Biochemist: The target is the Arl_C54 protein from Paramecium: MGNLLENNQNVQKSNLMMVGLDNAGKTTILYQLQRNKVETLYPKIGFYLEKIQYKQFEIFSWDIGGSDPRMQIYNPNGFTYNGIIFVVDFNDKERIECSATEFHRLLSMENFKELPILILANKKDLIKVNIQEMTRELMLEKLSNIFHIQPCCAVKGEGLEDGLKWMQKQLK

The starting nanobody, numbered sequentially along its chain, is: EVQLVESGGGLVQAGGSLRLSCVASGITVSLRQLAWYRQPPGNERDWVATIHRERIRYADSVKGRFTVSRDNAKNTLYLQMNSLEPEDTATYYCWDAFTDIWGQGTLVTVSS

Computed backbone of the complex, before any changes:
């Protein structure tokens, strides 16, 4: 992925970390964006992540949380990231609080305080969306980062491009 | 009840300056992510700038010309607009990201 076969265009790519609990919809989102180009990388023993290239972005995706202390290493490949994508499954109401807690633990690291955060609020449909409720449930009043909540439907691919367009504007 | 009220719009010649105000009630501006958007006539709303705590971001089209600031004692967000161009003509809105509430807007017209 730091491969220079892509020459000058790789020089302008932005690195995004995509995180969330297991089964939040991250792999589905990656496939919706780049169906045949999802790579699995093993940057260190016992840890893996998925990677795609999508337009100007290199998106690196992994699970946060869990009981294994090794899985709580929040920069496993040593890369400098330009933005954060946080994926939350709003259909899984029992785990929203846990998801928020683990995300805020990630953000306590100093090197992430400057990064823009795109929150992909994954739902089975987009009929009833309440941004203020999502803000409260995710405890976003604790954030100092610039953020955007983007309702999306991972299985249908809805909202993904709009969210990434927002991220693009923050990275210039 | 959250309410945002913009003011300070008007007619200005190209190269001129204006300062817009957004007075907030029901929220504390120093604790919120607030943004300025603008809607040119016949077009969609465009992002202008965002402020959240000490973090400020600007759209490329306004960098170096526009400055966002706050007056916490007055619970007011400002947009200082300098070196105005006819392309800056729009209705300007403030927005609270936490509640998704918009102000009513204030019209800025920049004449050649």
């Amino acid at each position: 992925m730091g491969n220079l076969l892509e020459n000058n265009q790789n020089v302008q790519k932005s690195n995004l970390m995509m995180v969330g609990l297991d089964n939040a919809g991250k792999t589905t989102i990656l496939y919706q964006l780049q169906r045949n180009k999802v790579e699995t990388l093993y940057p260190k023993i016992g840890f893996y992540l998925e990677k795609i290239q999508y337009k100007q972005f290199e998106i690196f995706s992994w699970d946060i949380g869990g009981s294994d202390p090794r899985m709580q290493i929040y920069n496993p490949n040593g890369f400098t990231y330009n933005g954060i994508i946080f994926v939350v499954d709003f259909n899984d109401k029992e785990r929203i609080e846990c998801s928020a807690t683990e995300f805020h633990r990630l953000l306590s690291m100093e090197n992430f305080k400057e990064l823009p955060i795109l929150i992909l609020a994954n739902k089975k449909d987009l009929i009833k969306v309440n941004i203020q409720e999502m803000t409260r449930e995710l405890m976003l009043e604790k954030l100092s980062n610039i953020f955007h909540i983007q309702p999306c439907c991972a299985v249908k691919g809805e909202g993904l491009e709009d969210g990434l367009k927002w991220m693009q504007k923050q990275l210039k | 009840e959250v309410q945002l009220v913009e003011s300070g719009g008007g007619l200005v010649q190209a190269g001129g300056s204006l300062r817009l105000s957004c007075v907030a009630s029901g929220i504390t501006v120093s604790l919120r992510q607030l943004a300025w958007y603008r809607q040119p006539p016949g077009n969609e709303r465009d992002w202008v700038a965002t402020i959240h705590r000490e973090r400020i971001r600007y759209a490329d089209s306004v960098k170096g010309r526009f400055t966002v600031s706050r007056d916490n004692a007055k619970n007011t967000l400002y947009l200082q607009m300098n070196s105005l161009e006819p392309e800056d003509t729009a209705t300007y809105y403030c927005w609270d990201a936490f509640t998704d509430i918009w102000g009513q807007g204030t019209l800025v017209t920049v004449s050649s």

All structures and outcomes here come from model predictions rather than experiments.

What happens with R57N, in the binder's CDR2?

Structural biologist: It underperforms the starting design in silico. R57 hydrogen-bonds to the backbone of the target's E114 and Q170 and rests against I146. Asparagine keeps I146 and a bond to Q170, but is probably too short to reach E114 as well.

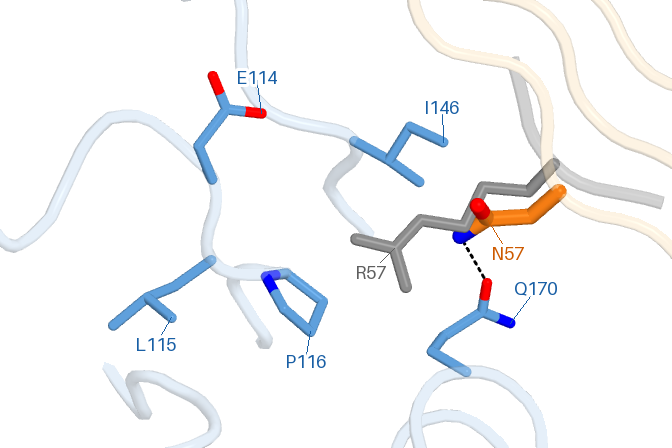
R57N near target E114, I146 and Q170, with the old side chain gray, the new one orange and target residues blue. Dashes in these pictures mark polar contacts in a single prediction; the text counts only contacts that most of the models share.

Biochemist: And Q33L, in CDR1?

Structural biologist: It is predicted to be severely damaging. Q33 lies against the target's I146 and F147 and hydrogen-bonds to the backbone of F147, in a strand. With leucine, the model finds no reliable binding arrangement. Hydrophobic bulk apparently cannot replace that polar anchor.

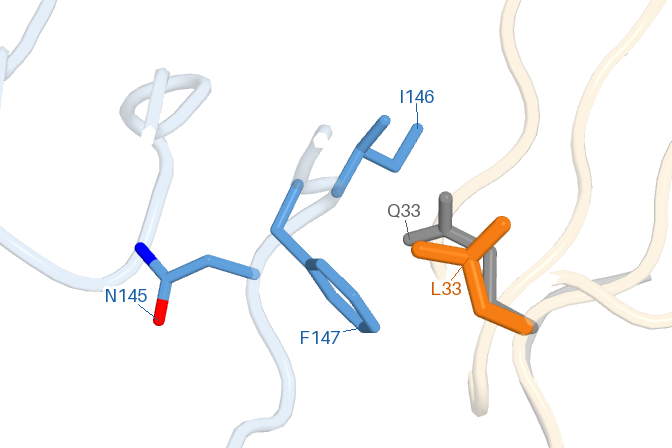
Q33L overlaid on the earlier pose, beside target I146 and F147.

Biochemist: What about R53K, in CDR2?

Structural biologist: This variant outperforms the start in silico and becomes the running best. Lysine preserves arginine's hydrogen bond to the target's E141 backbone and its contact with S144, and adds a bond to the L143 backbone. Its compact charged tip may fit better among the carbonyls where this helix gives way to a loop.

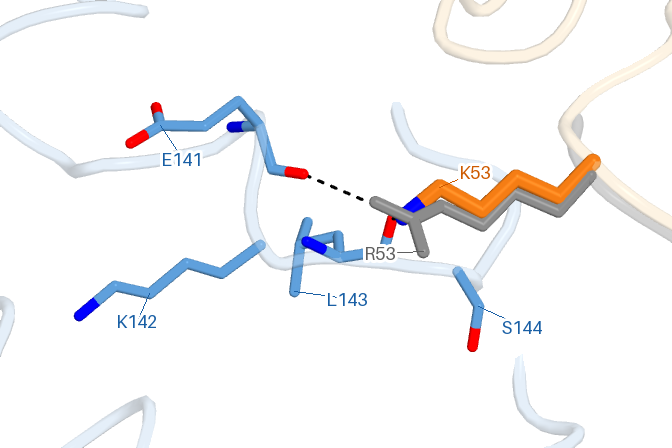
R53K with target E141, L143 and S144.

Biochemist: With K53 in place, how does F98M in CDR3 fare?

Structural biologist: It is predicted to diminish binding. F98 nestles against the target's L140, E141 and F147, while its backbone bonds to T135. Methionine retains most of this and leans on T135, but loses L140; binder R55 also stops packing against target E114. A flexible chain probably fills this patch less well than a flat ring.

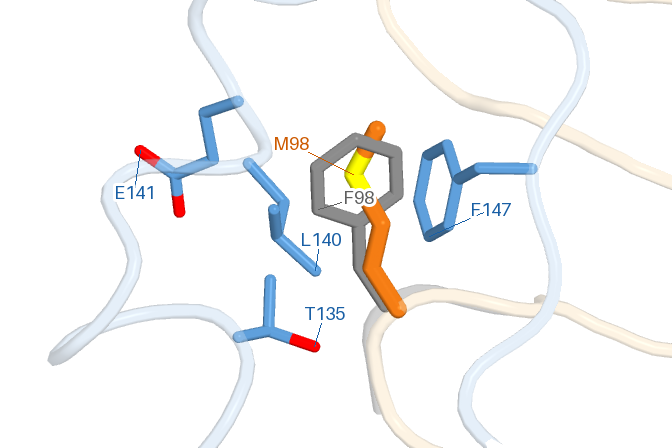
F98M among target T135, L140, E141 and F147.

Biochemist: And R57N on this K53 background?

Structural biologist: It underperforms the running best by a wide margin in silico. Both residues touch the target's I146 and hydrogen-bond to Q170, though arginine does so through the Q170 backbone. That small difference hardly explains so large a drop.

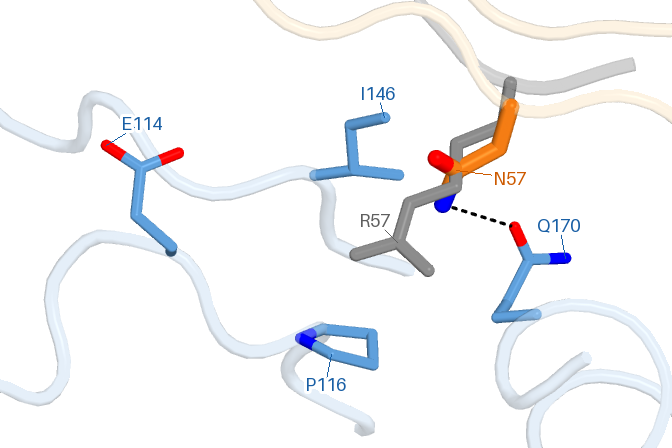
R57N with target E114, I146 and Q170.

Biochemist: What does K53V do?

Structural biologist: The mutation is predicted to diminish binding sharply, and the complex can no longer be modelled with confidence. Valine has neither the reach nor the donor group for lysine's bonds to the target's E141 and L143 backbone. Since arginine also bonds here, the site seems to want a long, positive side chain.

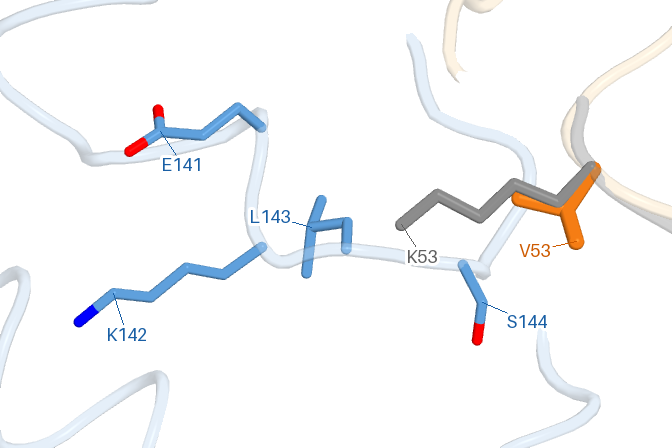
K53V overlaid on the earlier pose, near target E141, L143 and S144.

Biochemist: How about D100Y, in CDR3?

Structural biologist: The prediction is heavy damage. D100 sits against I131, on a target helix, whereas the tyrosine variant has no dependable placement. The ring may be too bulky, or the lost charge may matter.

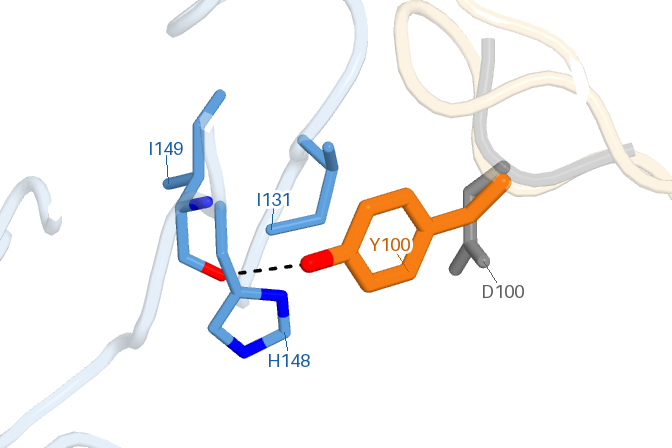
D100Y near target I131, H148 and I149.

Biochemist: And F98R?

Structural biologist: Predicted binding diminishes drastically, and the model cannot settle on a docked structure. Arginine would bring a charge to where F98 meets the target's hydrophobic L140 and F147. That is probably costly, even with the target's E141 nearby.

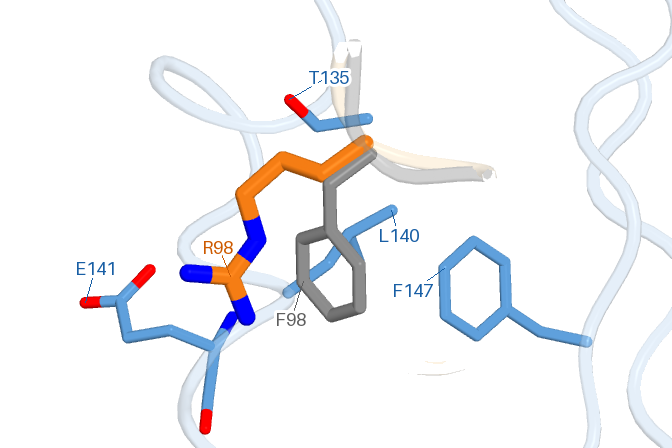
F98R overlaid on the earlier pose, among target L140, E141 and F147.

Biochemist: What comes of R32S, in CDR1?

Structural biologist: It is predicted to be advantageous, so S32 joins K53 in the running best. Neither arginine nor serine touches the target consistently, but the binder's framework residue W47 gains contact with target Q170. The effect is presumably indirect, perhaps a small adjustment in how the nanobody sits.

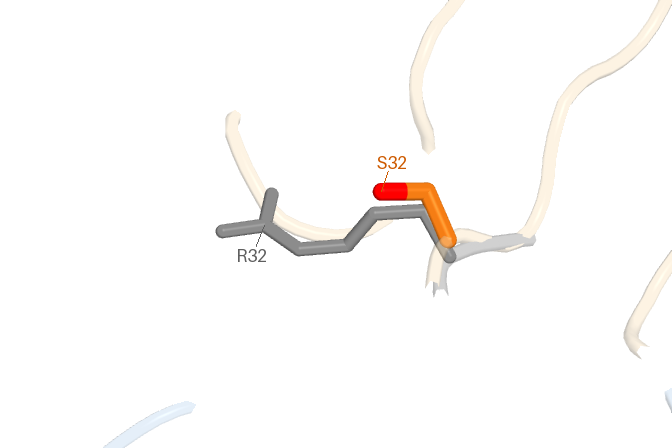
R32S, with no target residue close enough to draw.

Biochemist: How does A97M, in CDR3, compare with that design?

Structural biologist: It underperforms badly in silico. Alanine's methyl group rests on the target's F147, and with methionine the binding arrangement becomes uncertain. There is probably too little room for a longer side chain.

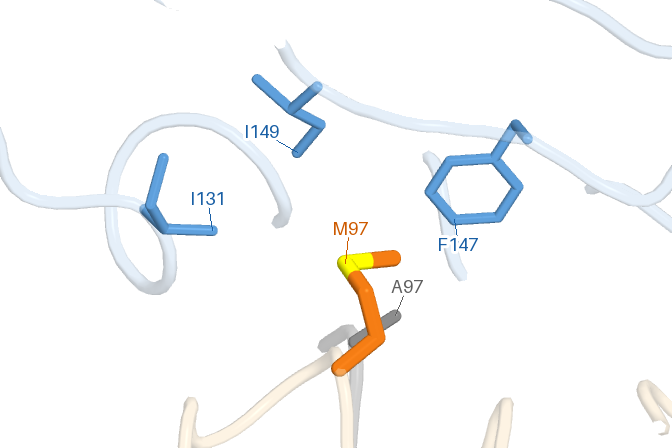
A97M near target I131, F147 and I149.

Biochemist: What about D100N?

Structural biologist: It is predicted to be highly damaging. Asparagine still touches the target's I131, although binder R57 no longer packs against target Q170. The local contacts don't explain the loss. Asparagine is about aspartate's size and, like tyrosine, is neutral, so the negative charge may be what counts.

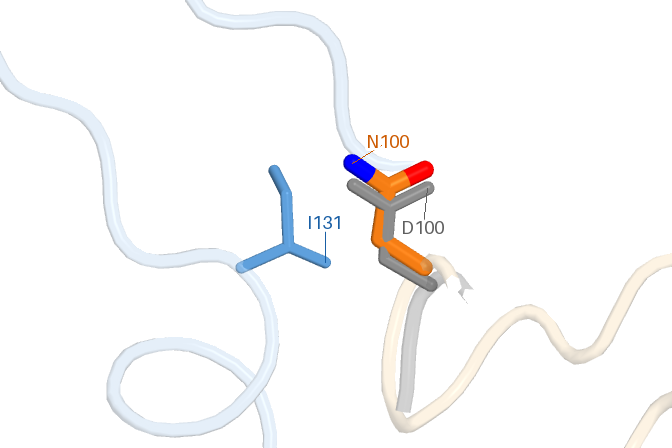
D100N beside target I131.

Biochemist: And R57I?

Structural biologist: This one is predicted to diminish binding. In this background, R57 bonds to the backbone of the target's E114 and Q170 and lies along P116, I146 and Q170. Isoleucine keeps only I146, and binder W47 loses Q170 too. A purely hydrophobic side chain seems to do just part of the job.

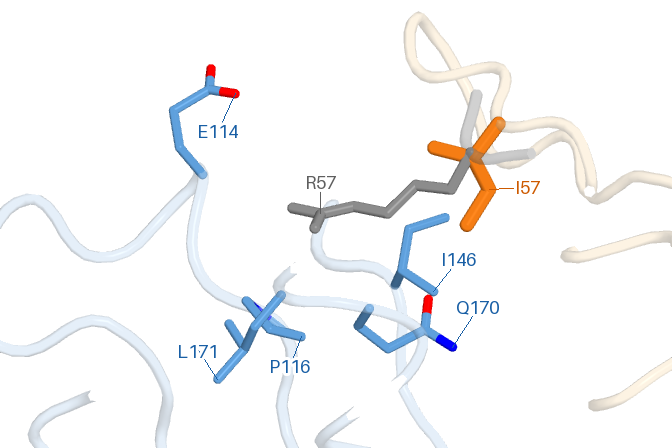
R57I with target E114, P116, I146 and Q170.

Biochemist: What does F98M do with S32 present?

Structural biologist: In silico it underperforms severely. F98 is seated against the target's T135, L140, E141 and F147, while methionine now yields no trustworthy complex. The penalty is larger than before, and again suggests that the ring matters.

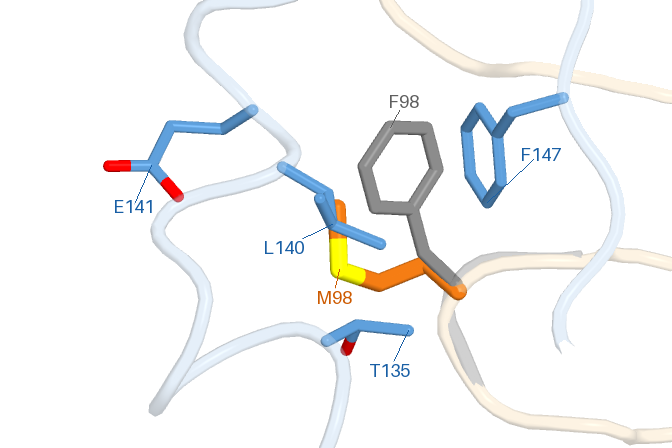
F98M overlaid on the earlier pose, among target T135, L140, E141 and F147.

Biochemist: How does L31K, in CDR1, turn out?

Structural biologist: It is predicted to boost binding, and the running best now carries K31, S32 and K53. Neither leucine nor lysine makes a persistent target contact, so the interface offers no explanation. Lysine might suit solvent exposure better or influence the loop's shape.

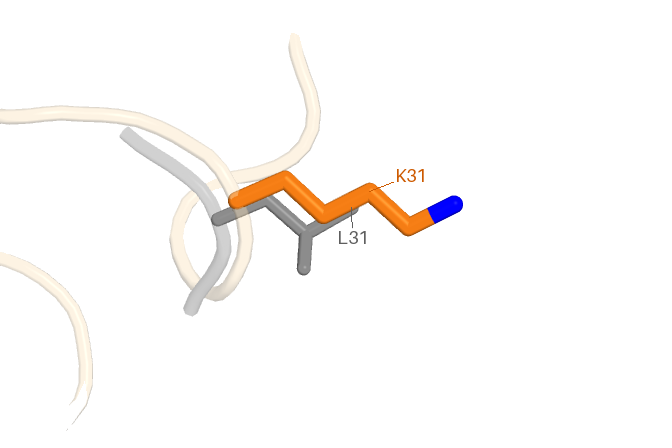
L31K, with no target residue within drawing range.

Biochemist: From there, what about A97I?

Structural biologist: Predicted binding is greatly diminished. Isoleucine still meets the target's F147, but the binder's F98 loses its backbone bond to T135, and its T99 loses contact with Q132. The extra bulk probably pushes CDR3 off that target helix, which fits the methionine result.

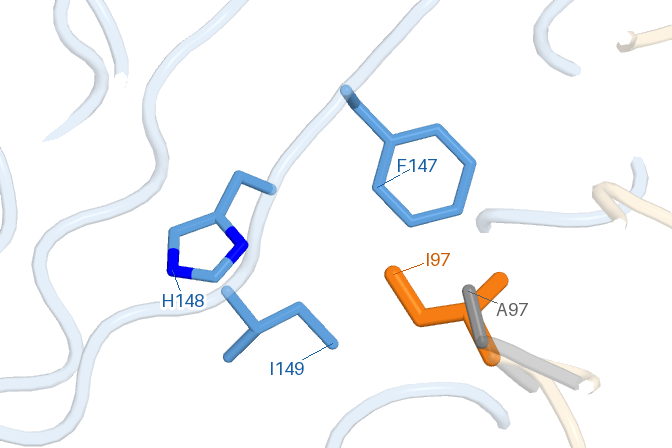
A97I beside target F147, H148 and I149.

Biochemist: And R57N with K31 in place?

Structural biologist: Here it is predicted to be tolerated, performing about the same, so the running best keeps R57. Either residue touches the target's I146 and hydrogen-bonds to Q170. The same pattern accompanied a large loss earlier, so these contacts cannot explain why the outcome varies with background.

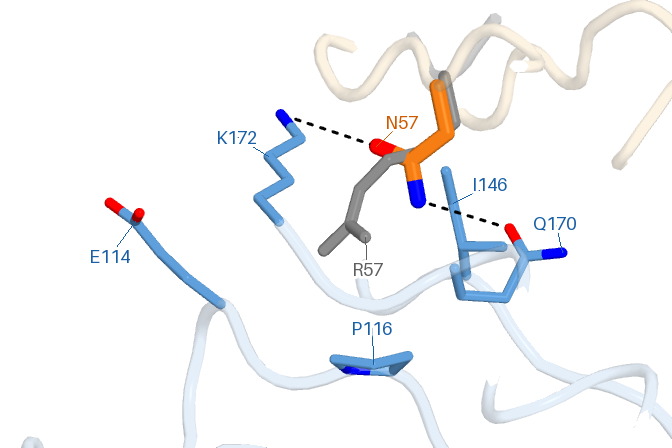
R57N near target I146, Q170 and K172.

Biochemist: What happens with H52L, in CDR2?

Structural biologist: The variant underperforms markedly in silico. H52 hydrogen-bonds to the backbone of the target's L143 and N145 and fits against L143, S144 and F147. Leucine cannot form those bonds and touches only S144 and I146, while binder K53 loses S144. Histidine's polar ring likely holds CDR2 in register with this target loop.

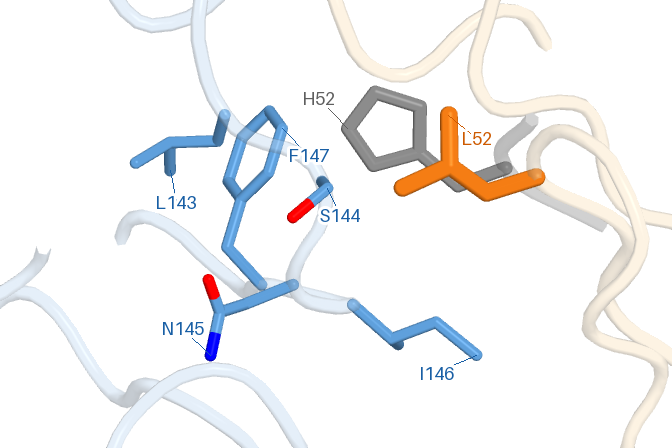
H52L along the target stretch from L143 to F147.

Biochemist: And R55H, also in CDR2?

Structural biologist: It is predicted to be very damaging. R55 forms a salt bridge with the target's E114, bonds to the K113 backbone and touches I146. Histidine manages a hydrogen bond to E114 and contact with S144 and I146, but the salt bridge and K113 bond disappear, as does binder K53's bond to target E141. Being shorter and mostly neutral, it probably cannot stand in for arginine.

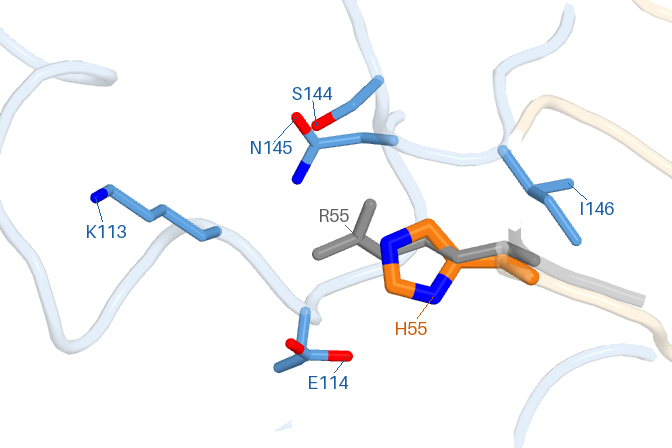
R55H with target K113, E114, S144 and I146.

Biochemist: Which design is best overall?

Structural biologist: The one combining L31K, R32S and R53K. It far outperforms the start in silico, and its interface is modelled with confidence. Its sequence is: EVQLVESGGGLVQAGGSLRLSCVASGITVSKSQLAWYRQPPGNERDWVATIHKERIRYADSVKGRFTVSRDNAKNTLYLQMNSLEPEDTATYYCWDAFTDIWGQGTLVTVSS

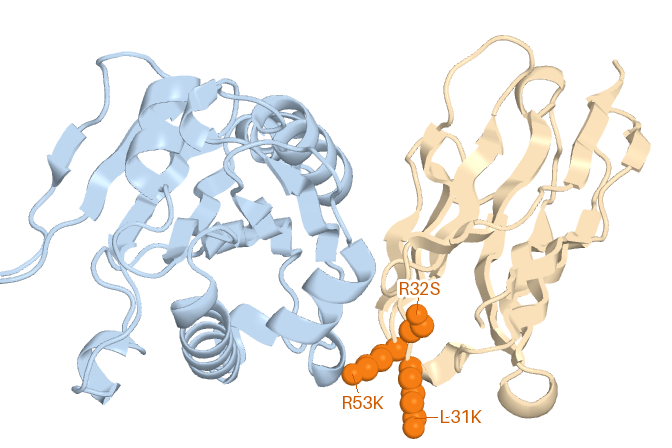
The final complex, with the target pale blue, the binder pale orange and side chains that differ from the start as orange spheres.

Biochemist: So what does this target want from a binder?

Structural biologist: The predictions favor polar side chains that hydrogen-bond to the target's backbone from E141 to F147. On the binder, that means glutamine at 33, histidine at 52 and a long cation at 53, preferably lysine. Aliphatic replacements at these positions are all strongly disfavored. Arginine at 55 supplies the charge partner for target E114. Arginine is also the safest choice at 57, reaching target Q170, though asparagine can match it in one background.

In CDR3, the predictions favor a small alanine at 97 against target F147, an aromatic phenylalanine at 98 against L140 and F147, and aspartate at 100 beside I131. They argue against bulk at 97, a flexible or charged chain at 98, and neutral replacements at 100. Binder W47, T50 and T99 also touch the target, but no variant tests them. Away from the contact surface, K31 and S32 are favored for reasons that remain unclear.